# Mutating a minibinder against a MarR family regulator

The target is a MarR family winged helix-turn-helix transcriptional regulator from Ornithinimicrobium.

Target sequence: MDTAIADLDEAVVGFRAATQRPAYRQRLLKDIDFEGGIASLRLMRSVERESADGTGPSIRQVATDLGVEHSTASRSVDALVRADMLSRSRCSDDQRQTRLHLTERGRASLEATTARRQEVLASLVDDWDEADVHTLTRLLDRLRHGFDEEFGRR

Starting binder sequence: SSAAEKIEDRLHFLKLESQLYNDDLAEKYRALMEQARRLLEEYAGDEDALDALAEFVDEKADEIAENGDDFDLSGDLGEEFIEFYRRRRR

Folding the sequences together gives this model.
């Protein structure tokens, strides 16, 4: 048990580090004419994720979802709006009602990086038994649910 | 200028990245941001230099991500940038 948990911890840390490698980031950003990098795409994905029922999120909701400071999210949103990746809408009487939306360019960029990430995954598991891929997915979902229950998504 | 705005946006995105992925490396990303802001002011009005600075910042951010705790930002990035910019123009 103790050895298995230590091995799991090392595997999780190692996988996180691997997704931060420049070669992987470059593969995901290939042909995307946008200077914000992977972190910006995570912010945009948060906007998409928090847009349930067609209502866009506020900057505060995005900051909470990402676990970042509100000021950091706000400045990043400003840059993404200037880059035509996000747009704002708001009530005329209340700036707290500012809502964020993906532009068509932003949505296309997210779709392109998703496709590239899936290509990388397909390449990495190309010689795996399909049952093992399914099992890994199920176990990762189970672990993620445990985190969500213990610490919340927000 | 457009180049200066691009550098400012990159610095804001670098801060976002430090908060999302690399809490243990936050000091290194902050030090990079601080030195990059000094270079932005030093080369204000020089669009070629500022374009090169944006590329240099990206390269250093990648080195931080690649090397983690082994990466040393105690050196003078200004001298490294001068050499980077000289090579870029050649």
């Amino acid at each position: 048990m103790d050895t298995a948990i230590a091995d799991l911890d090392e595997a999780v840390v190692g996988f996180r580090a691997a997704t931060q490698r420049p070669a992987y980031r470059q593969r995901l950003l290939k042909d995307i004419d946008f200077e914000g990098g992977i972190a910006s795409l995570r912010l945009m994905r948060s906007v998409e994720r928090e847009s349930a029922d067609g209502t866009g999120p506020s900057i505060r909701q995005v900051a909470t979802d990402l676990g970042v400071e509100h000021s950091t999210a706000s400045r990043s949103v400003d840059a993404l709006v200037r880059a035509d990746m996000l747009s704002r809408s708001r009530c005329s009487d209340d700036q707290r009602q500012t809502r964020l939306h993906l532009t068509e360019r932003g949505r296309a960029s997210l779709e392109a990086t998703t496709a590239r990430r899936q290509e990388v995954l397909a390449s990495l598991v190309d010689d795996w038994d399909e049952a093992d891929v399914h099992t890994l997915t199920r176990l990762l979902d189970r672990l993620r649910h445990g985190f969500d229950e213990e610490f919340g998504r927000r | 200028s457009s180049a200066a705005e691009k550098i400012e946006d990159r610095l804001h995105f670098l801060k976002l990245e430090s908060q999302l992925y690399n809490d243990d490396l936050a000091e290194k990303y902050r030090a990079l941001m601080e030195q990059a802001r000094r270079l932005l002011e030093e080369y204000a009005g020089d669009e070629d230099a500022l374009d090169a600075l944006a590329e240099f910042v990206d390269e250093k951010a990648d080195e931080i991500a690649e090397n983690g705790d082994d990466f040393d930002l105690s050196g003078d990035l200004g001298e490294e940038f001068i050499e980077f910019y000289r090579r870029r123009r050649r």

Every structure and outcome here is a computed prediction, untested by experiment.

## Glu17 to Asp, Asn22 to Glu

Do the binder mutations Glu17 to Asp and Asn22 to Glu increase or decrease predicted binding?

They decrease it, so the starting design stays. Glu17, in the binder's first helix, forms a salt bridge with target Arg25, while the loop residue Asn22 only grazes target Arg16. Shorter Asp may not reach its partner, but the variant has no reliable placement, and neither mutation is tested alone.

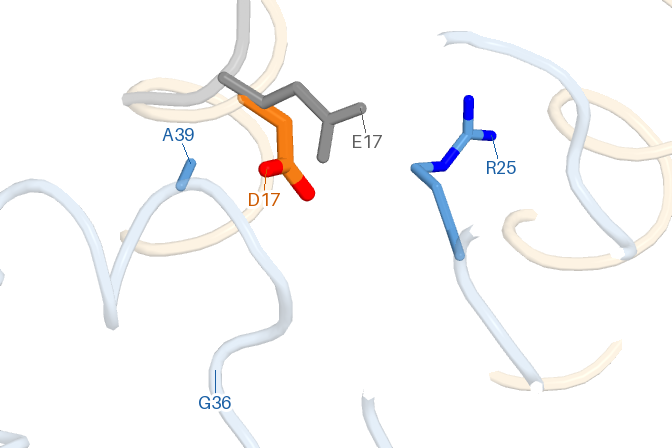
Glu17 to Asp near target Arg25, Gly36 and Ala39, with the old side chain gray, the new one orange and target residues blue. In every panel, a dashed line is a polar contact in that particular model; some don't hold up in repeat predictions, and the text doesn't count them.

## Glu17 to Asp, Leu20 to Gly

With Glu17 to Asp and Leu20 to Gly, would the binder be expected to lose grip?

Yes, its modelled grip loosens, and both are dropped. Leu20 rests against target Ala39, Arg42, Leu66 and Val68. Gly has no side chain to cover that patch and tends to destabilize helices, though Asp17 may share the blame. The variant's position is uncertain.

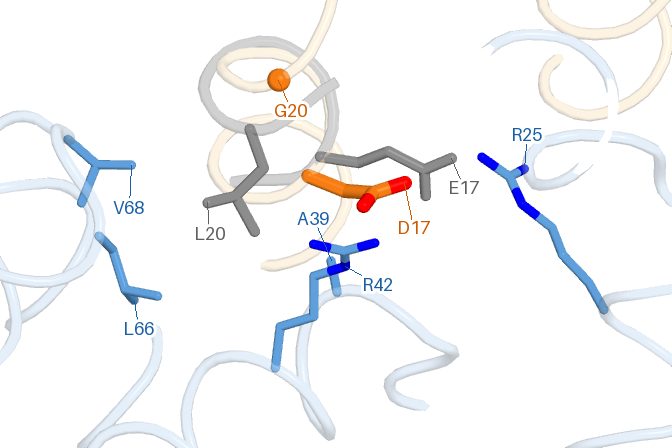
Leu20 to Gly and Glu17 to Asp, overlaid on the earlier pose, near target Arg25, Ala39, Arg42, Leu66 and Val68.

## Lys15 to Glu

Does Lys15 to Glu raise, lower or preserve predicted binding?

It raises it and is carried forward. Lys15, in the first helix, only brushes target Glu69 and Thr72. Glu15 settles against Thr72, which may help, but also brings a like charge near Glu69, so the contacts only partly explain the gain.

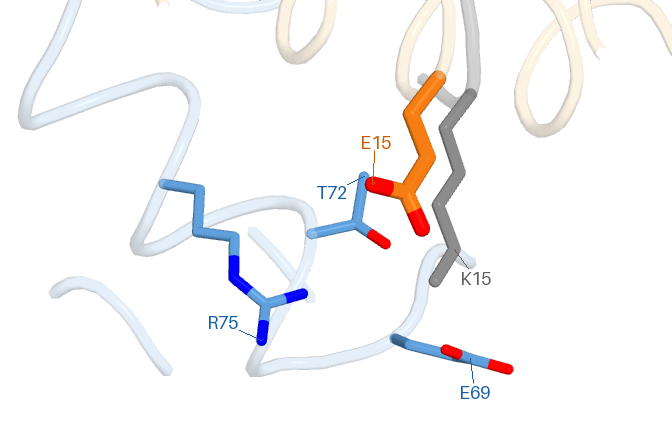
Lys15 to Glu near target Glu69, Thr72 and Arg75.

## Asp9 to Ile

Is the Asp9 to Ile variant predicted to bind more strongly or more weakly than the best design so far?

Neither: it is about on par, and Asp9 stays. Asp9 touches target Ala79 and pairs with Arg82, whereas Ile lies against target Phe34 and Glu35. New nonpolar contact plausibly offsets the lost salt bridge.

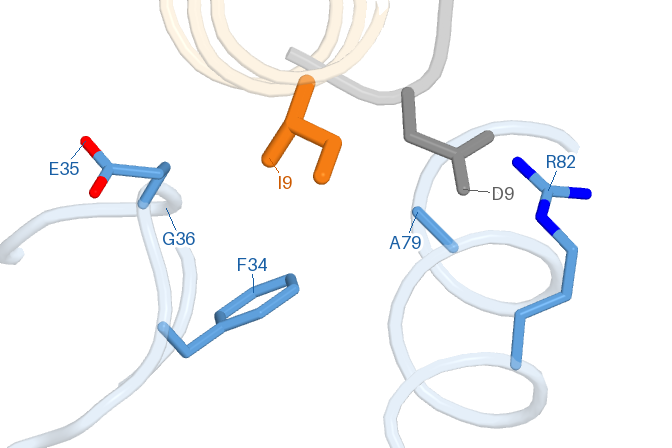
Asp9 to Ile near target Phe34, Glu35, Ala79 and Arg82.

## His12 to Ala

Does His12 to Ala leave predicted binding intact?

Yes, and improves it, so Ala12 is kept. Both residues touch target Arg75, but with Ala the binder's backbone also hydrogen-bonds to target Ser76. A small side chain probably lets the helix sit closer.

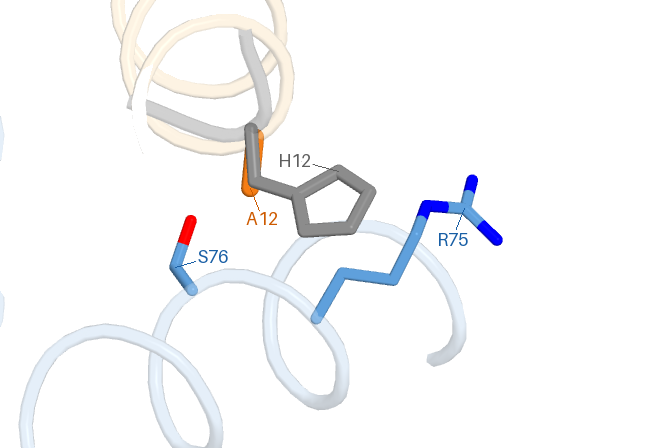
His12 to Ala beside target Arg75 and Ser76.

## Leu16 to His

What is the predicted binding outcome of Leu16 to His?

A large reduction, so Leu16 remains. It nestles among target Ala39, Leu43, Val68, Thr72 and Ser76. A polar ring likely suits this mostly nonpolar hollow poorly, and the variant finds no dependable binding position.

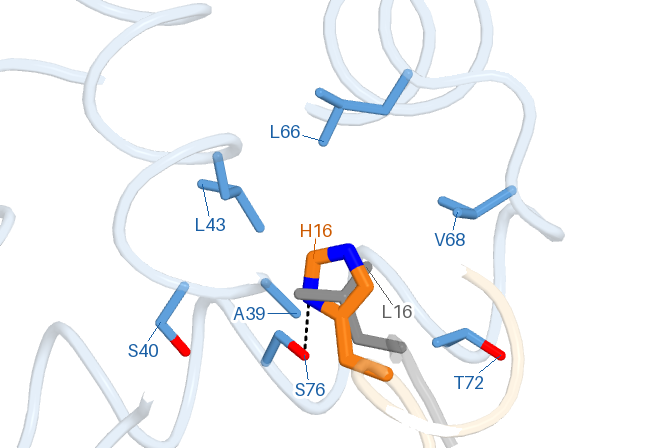
Leu16 to His among target Ala39, Leu43, Val68, Thr72 and Ser76.

## Phe13 to His, Gln19 to Phe

How would you classify the predicted effect of Phe13 to His and Gln19 to Phe on binding?

As sharply decreased, and neither is kept. Phe13 spans target Glu35, Gly36, Ser40, Ala79 and Leu80. His hydrogen-bonds to Ser40 but loses Glu35 and Ala79. At binder position 19, Phe still touches target Val68 and Thr72 but cannot make Gln's hydrogen bonds to Glu69 and Thr72. Either loss could matter.

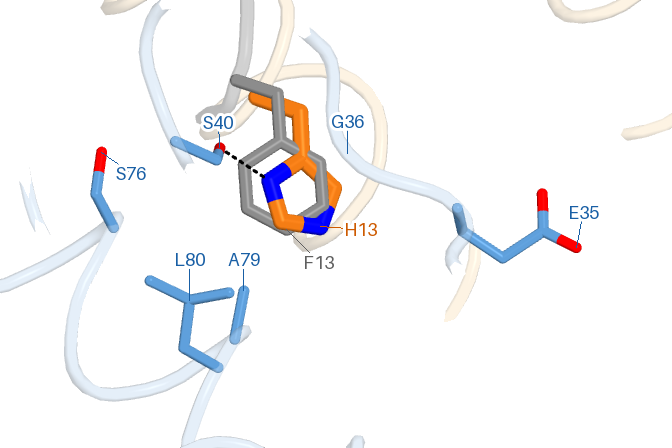
Phe13 to His near target Glu35, Gly36, Ser40, Ala79 and Leu80.

## Ala12 to Tyr, Glu15 to Ala

Would Ala12 to Tyr and Glu15 to Ala loosen the modelled grip?

Yes, greatly, and both are discarded. Bulky Tyr still touches target Arg75, but the backbone bond to Ser76 disappears. Glu15, which in the best design so far hydrogen-bonds to target Thr72 and pairs with Arg75, gives up both interactions on becoming Ala. Crowding and lost polar contacts may each contribute.

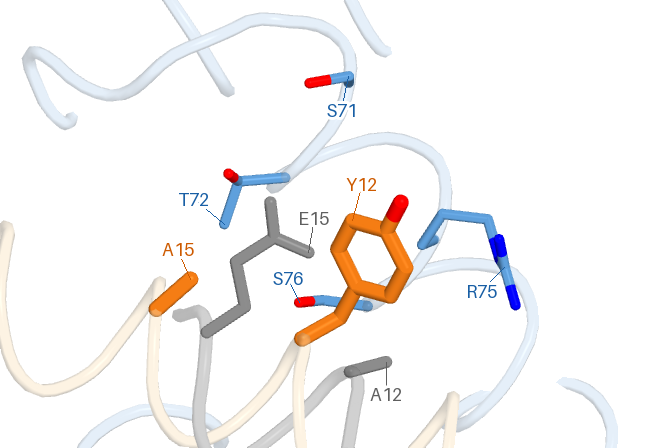
Ala12 to Tyr and Glu15 to Ala near target Thr72, Arg75 and Ser76.

## Glu17 to Tyr, Leu20 to Glu

Do Glu17 to Tyr and Leu20 to Glu raise, lower or preserve computed binding?

They lower it steeply and are set aside. Tyr cannot form Glu17's salt bridge with target Arg25, and Glu puts a charge where Leu20 covers target Ala39 and Val68. These are only plausible causes, since the variant cannot be placed with confidence.

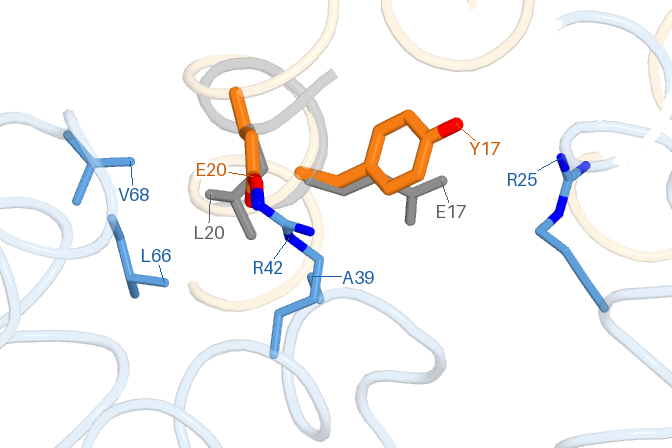
Leu20 to Glu and Glu17 to Tyr near target Arg25, Ala39, Arg42 and Val68.

## Ser18 to Ala, Glu34 to Ala

Do Ser18 to Ala and Glu34 to Ala make a stronger or weaker predicted binder?

Stronger, and both carry forward. These sites, in the binder's first and second helices, make no lasting target contact before or after. Elsewhere, binder Glu17 gains a hydrogen bond to the backbone of target Ala39, while Glu15 loses its polar bonds to target Thr72 and Arg75. Alanine favors helices, so an indirect benefit is possible, but the contacts leave the cause open.

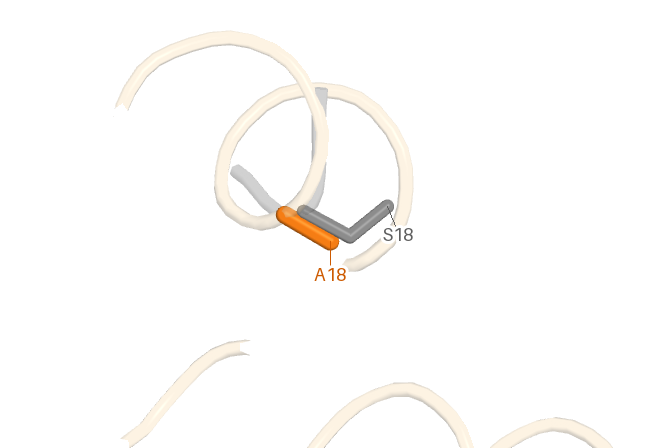
Ser18 to Ala, with no target residue close enough to draw.

## Asn22 to Gln, Asp23 to Leu

Is predicted binding left intact by Asn22 to Gln and Asp23 to Leu?

No, it is badly impaired, and both are dropped. Asn22 has no consistent target contact and Asp23 only skims target Gln20, so contacts do not explain the loss, and the variant's pose is unreliable. Asn and Asp often shape turns and helix starts, so the junction leading into the binder's second helix may be disturbed.

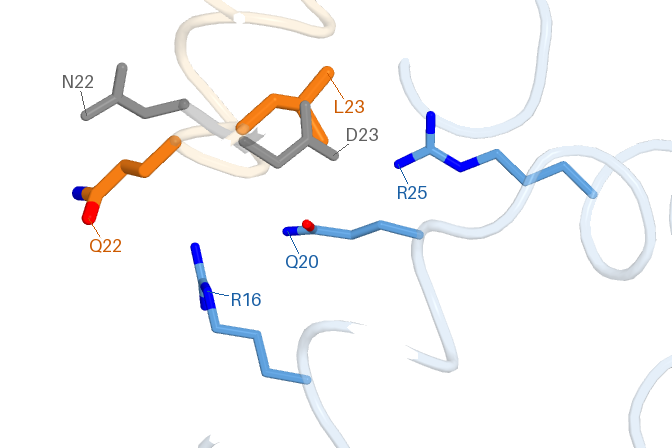
Asp23 to Leu and Asn22 to Gln near target Arg16, Gln20 and Arg25.

## Glu5 to Asp, Asp9 to Glu

What outcome is predicted for binding after Glu5 to Asp and Asp9 to Glu?

A reduction, so neither is adopted. Both original residues form salt bridges with target Arg82. Glu9 keeps its bridge, but shorter Asp5 loses contact. Farther along, binder Glu17 loses its bond to target Ala39, and Tyr21 leaves target Ile38 and Ala39, suggesting a shift of the helix.

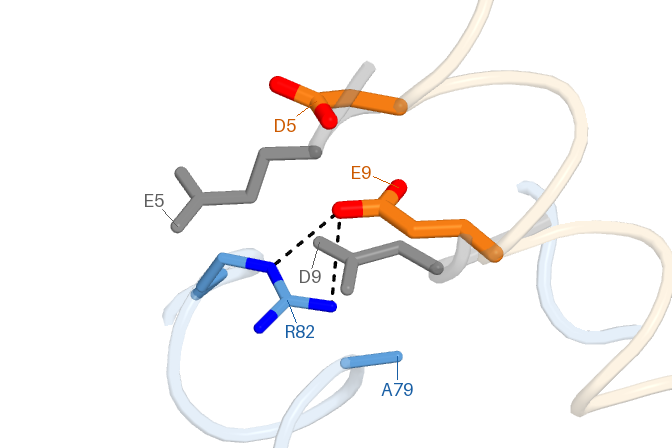
Asp9 to Glu and Glu5 to Asp near target Ala79 and Arg82.

## Phe13 to Met

Is predicted binding increased, decreased or unchanged by Phe13 to Met?

Decreased, so Phe13 stays. Met retains target Gly36 and Ser40 and reaches Ser76, but gives up Glu35, Ala79 and Leu80. A broad, hydrophobic ring seems to fill this site better than a flexible chain.

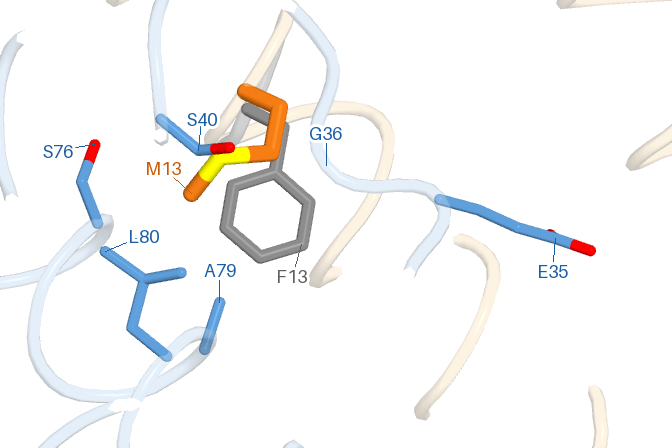
Phe13 to Met near target Gly36, Ser40, Ser76, Ala79 and Leu80.

## Leu16 to Arg, Glu17 to Met

With Leu16 to Arg and Glu17 to Met, is the binder expected to lose grip?

Yes, its modelled grip loosens severely, and both are discarded. Arg brings a charge to Leu16's site against target Ala39, Leu43 and Thr72. Met cannot reproduce Glu17's bonds to target Arg25 and the Ala39 backbone. Either could be responsible, and no trustworthy pose emerges.

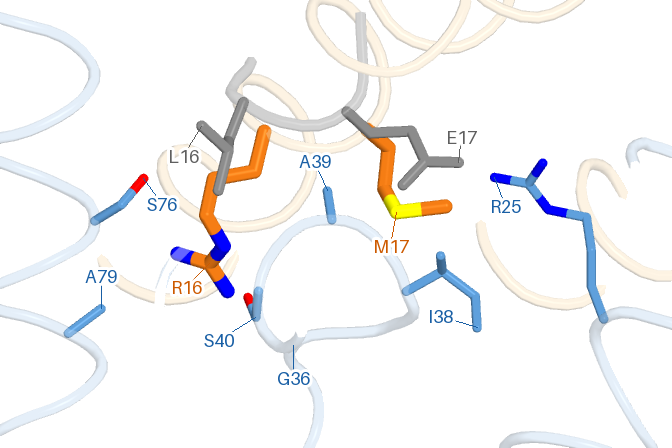
Leu16 to Arg and Glu17 to Met, overlaid on the earlier pose, near target Arg25, Ile38, Ala39 and Ser76.

## Glu5 to Gln, Tyr21 to Ser

Do Glu5 to Gln and Tyr21 to Ser raise, lower or preserve predicted binding?

They raise it, and both are kept. Gln5 still touches target Arg82, without the salt bridge. In the binder's loop, Tyr21 leans on target Ile38, Ala39 and Arg42, whereas Ser only grazes Arg25. Binder Glu17 gains a hydrogen bond to the backbone of target Ile38, perhaps using room the ring vacates, though neither mutation can be credited alone.

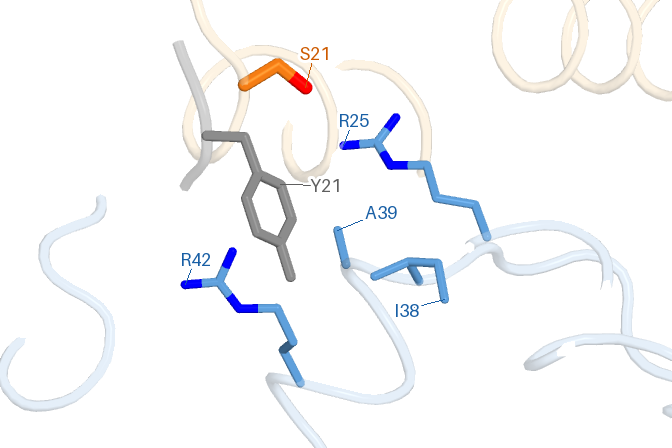
Tyr21 to Ser near target Arg25, Ile38, Ala39 and Arg42.

## Ala12 to Gln, Asn67 to Leu

Do Ala12 to Gln and Asn67 to Leu give a stronger or weaker predicted binder than the best design so far?

Weaker, and neither is retained. Gln12 hydrogen-bonds to target Thr72, Arg75 and Ser76, but binder Glu15 loses Thr72 and Glu17 loses its bond to target Ile38. Position 67, in the binder's third helix, just brushes target Pro22 either way. Extra bulk at 12 may displace the helix, although an effect of Leu67 cannot be excluded.

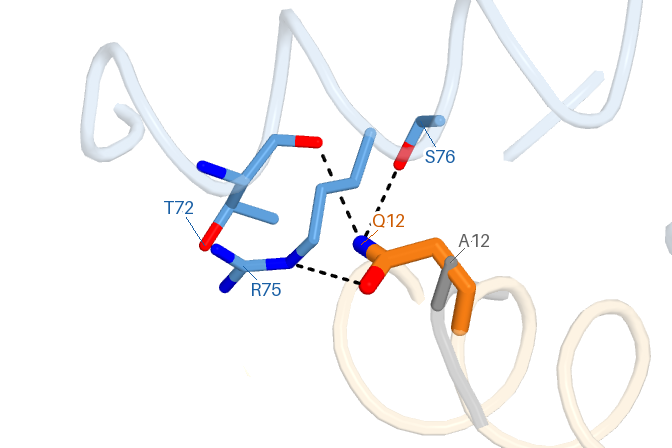
Ala12 to Gln near target Thr72, Arg75 and Ser76.

## The resulting design and what the target favors

The overall best carries Glu5 to Gln, His12 to Ala, Lys15 to Glu, Ser18 to Ala, Tyr21 to Ser and Glu34 to Ala. It is predicted to bind far better than the start, with a confidently modelled interface.

Final binder sequence: SSAAQKIEDRLAFLELEAQLSNDDLAEKYRALMAQARRLLEEYAGDEDALDALAEFVDEKADEIAENGDDFDLSGDLGEEFIEFYRRRRR

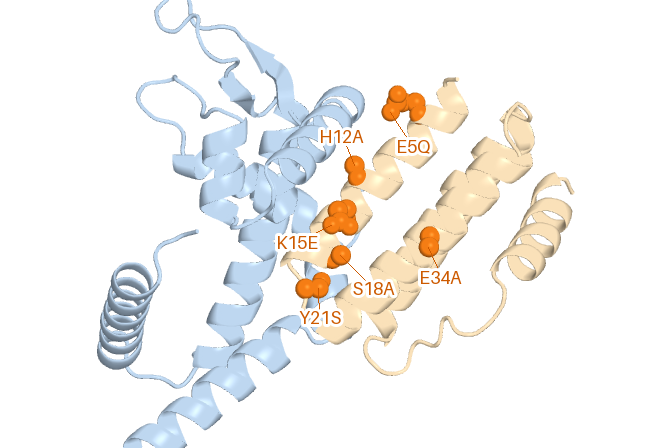
The final complex, with the target pale blue, the binder pale orange and side chains that differ from the start as orange spheres.

The predictions favor an interface carried by the binder's first helix. Its hydrophobic center is an aromatic Phe13 against target Phe34, Ala79 and Leu80, with Leu16 and Leu20 covering the patch around target Ala39 and Val68. Position 12 does best small, beside target Arg75 and Ser76.

Around that center, the predictions favor Glu over Lys at 15, Glu17 bonding to the backbone of target Ile38 and Ala39, and Gln19 bonding to target Glu69 and Thr72. The support for Glu17, Gln19 and Leu20 comes only from paired mutations. Salt bridges from positions 5 and 9 to target Arg82 each appear dispensable.

The predictions argue against polar or charged residues at 16 and 20, bulk at 12, and replacing Phe13 or Glu17. They also suggest caution at Asn22 and Asp23, despite how little these residues touch the target.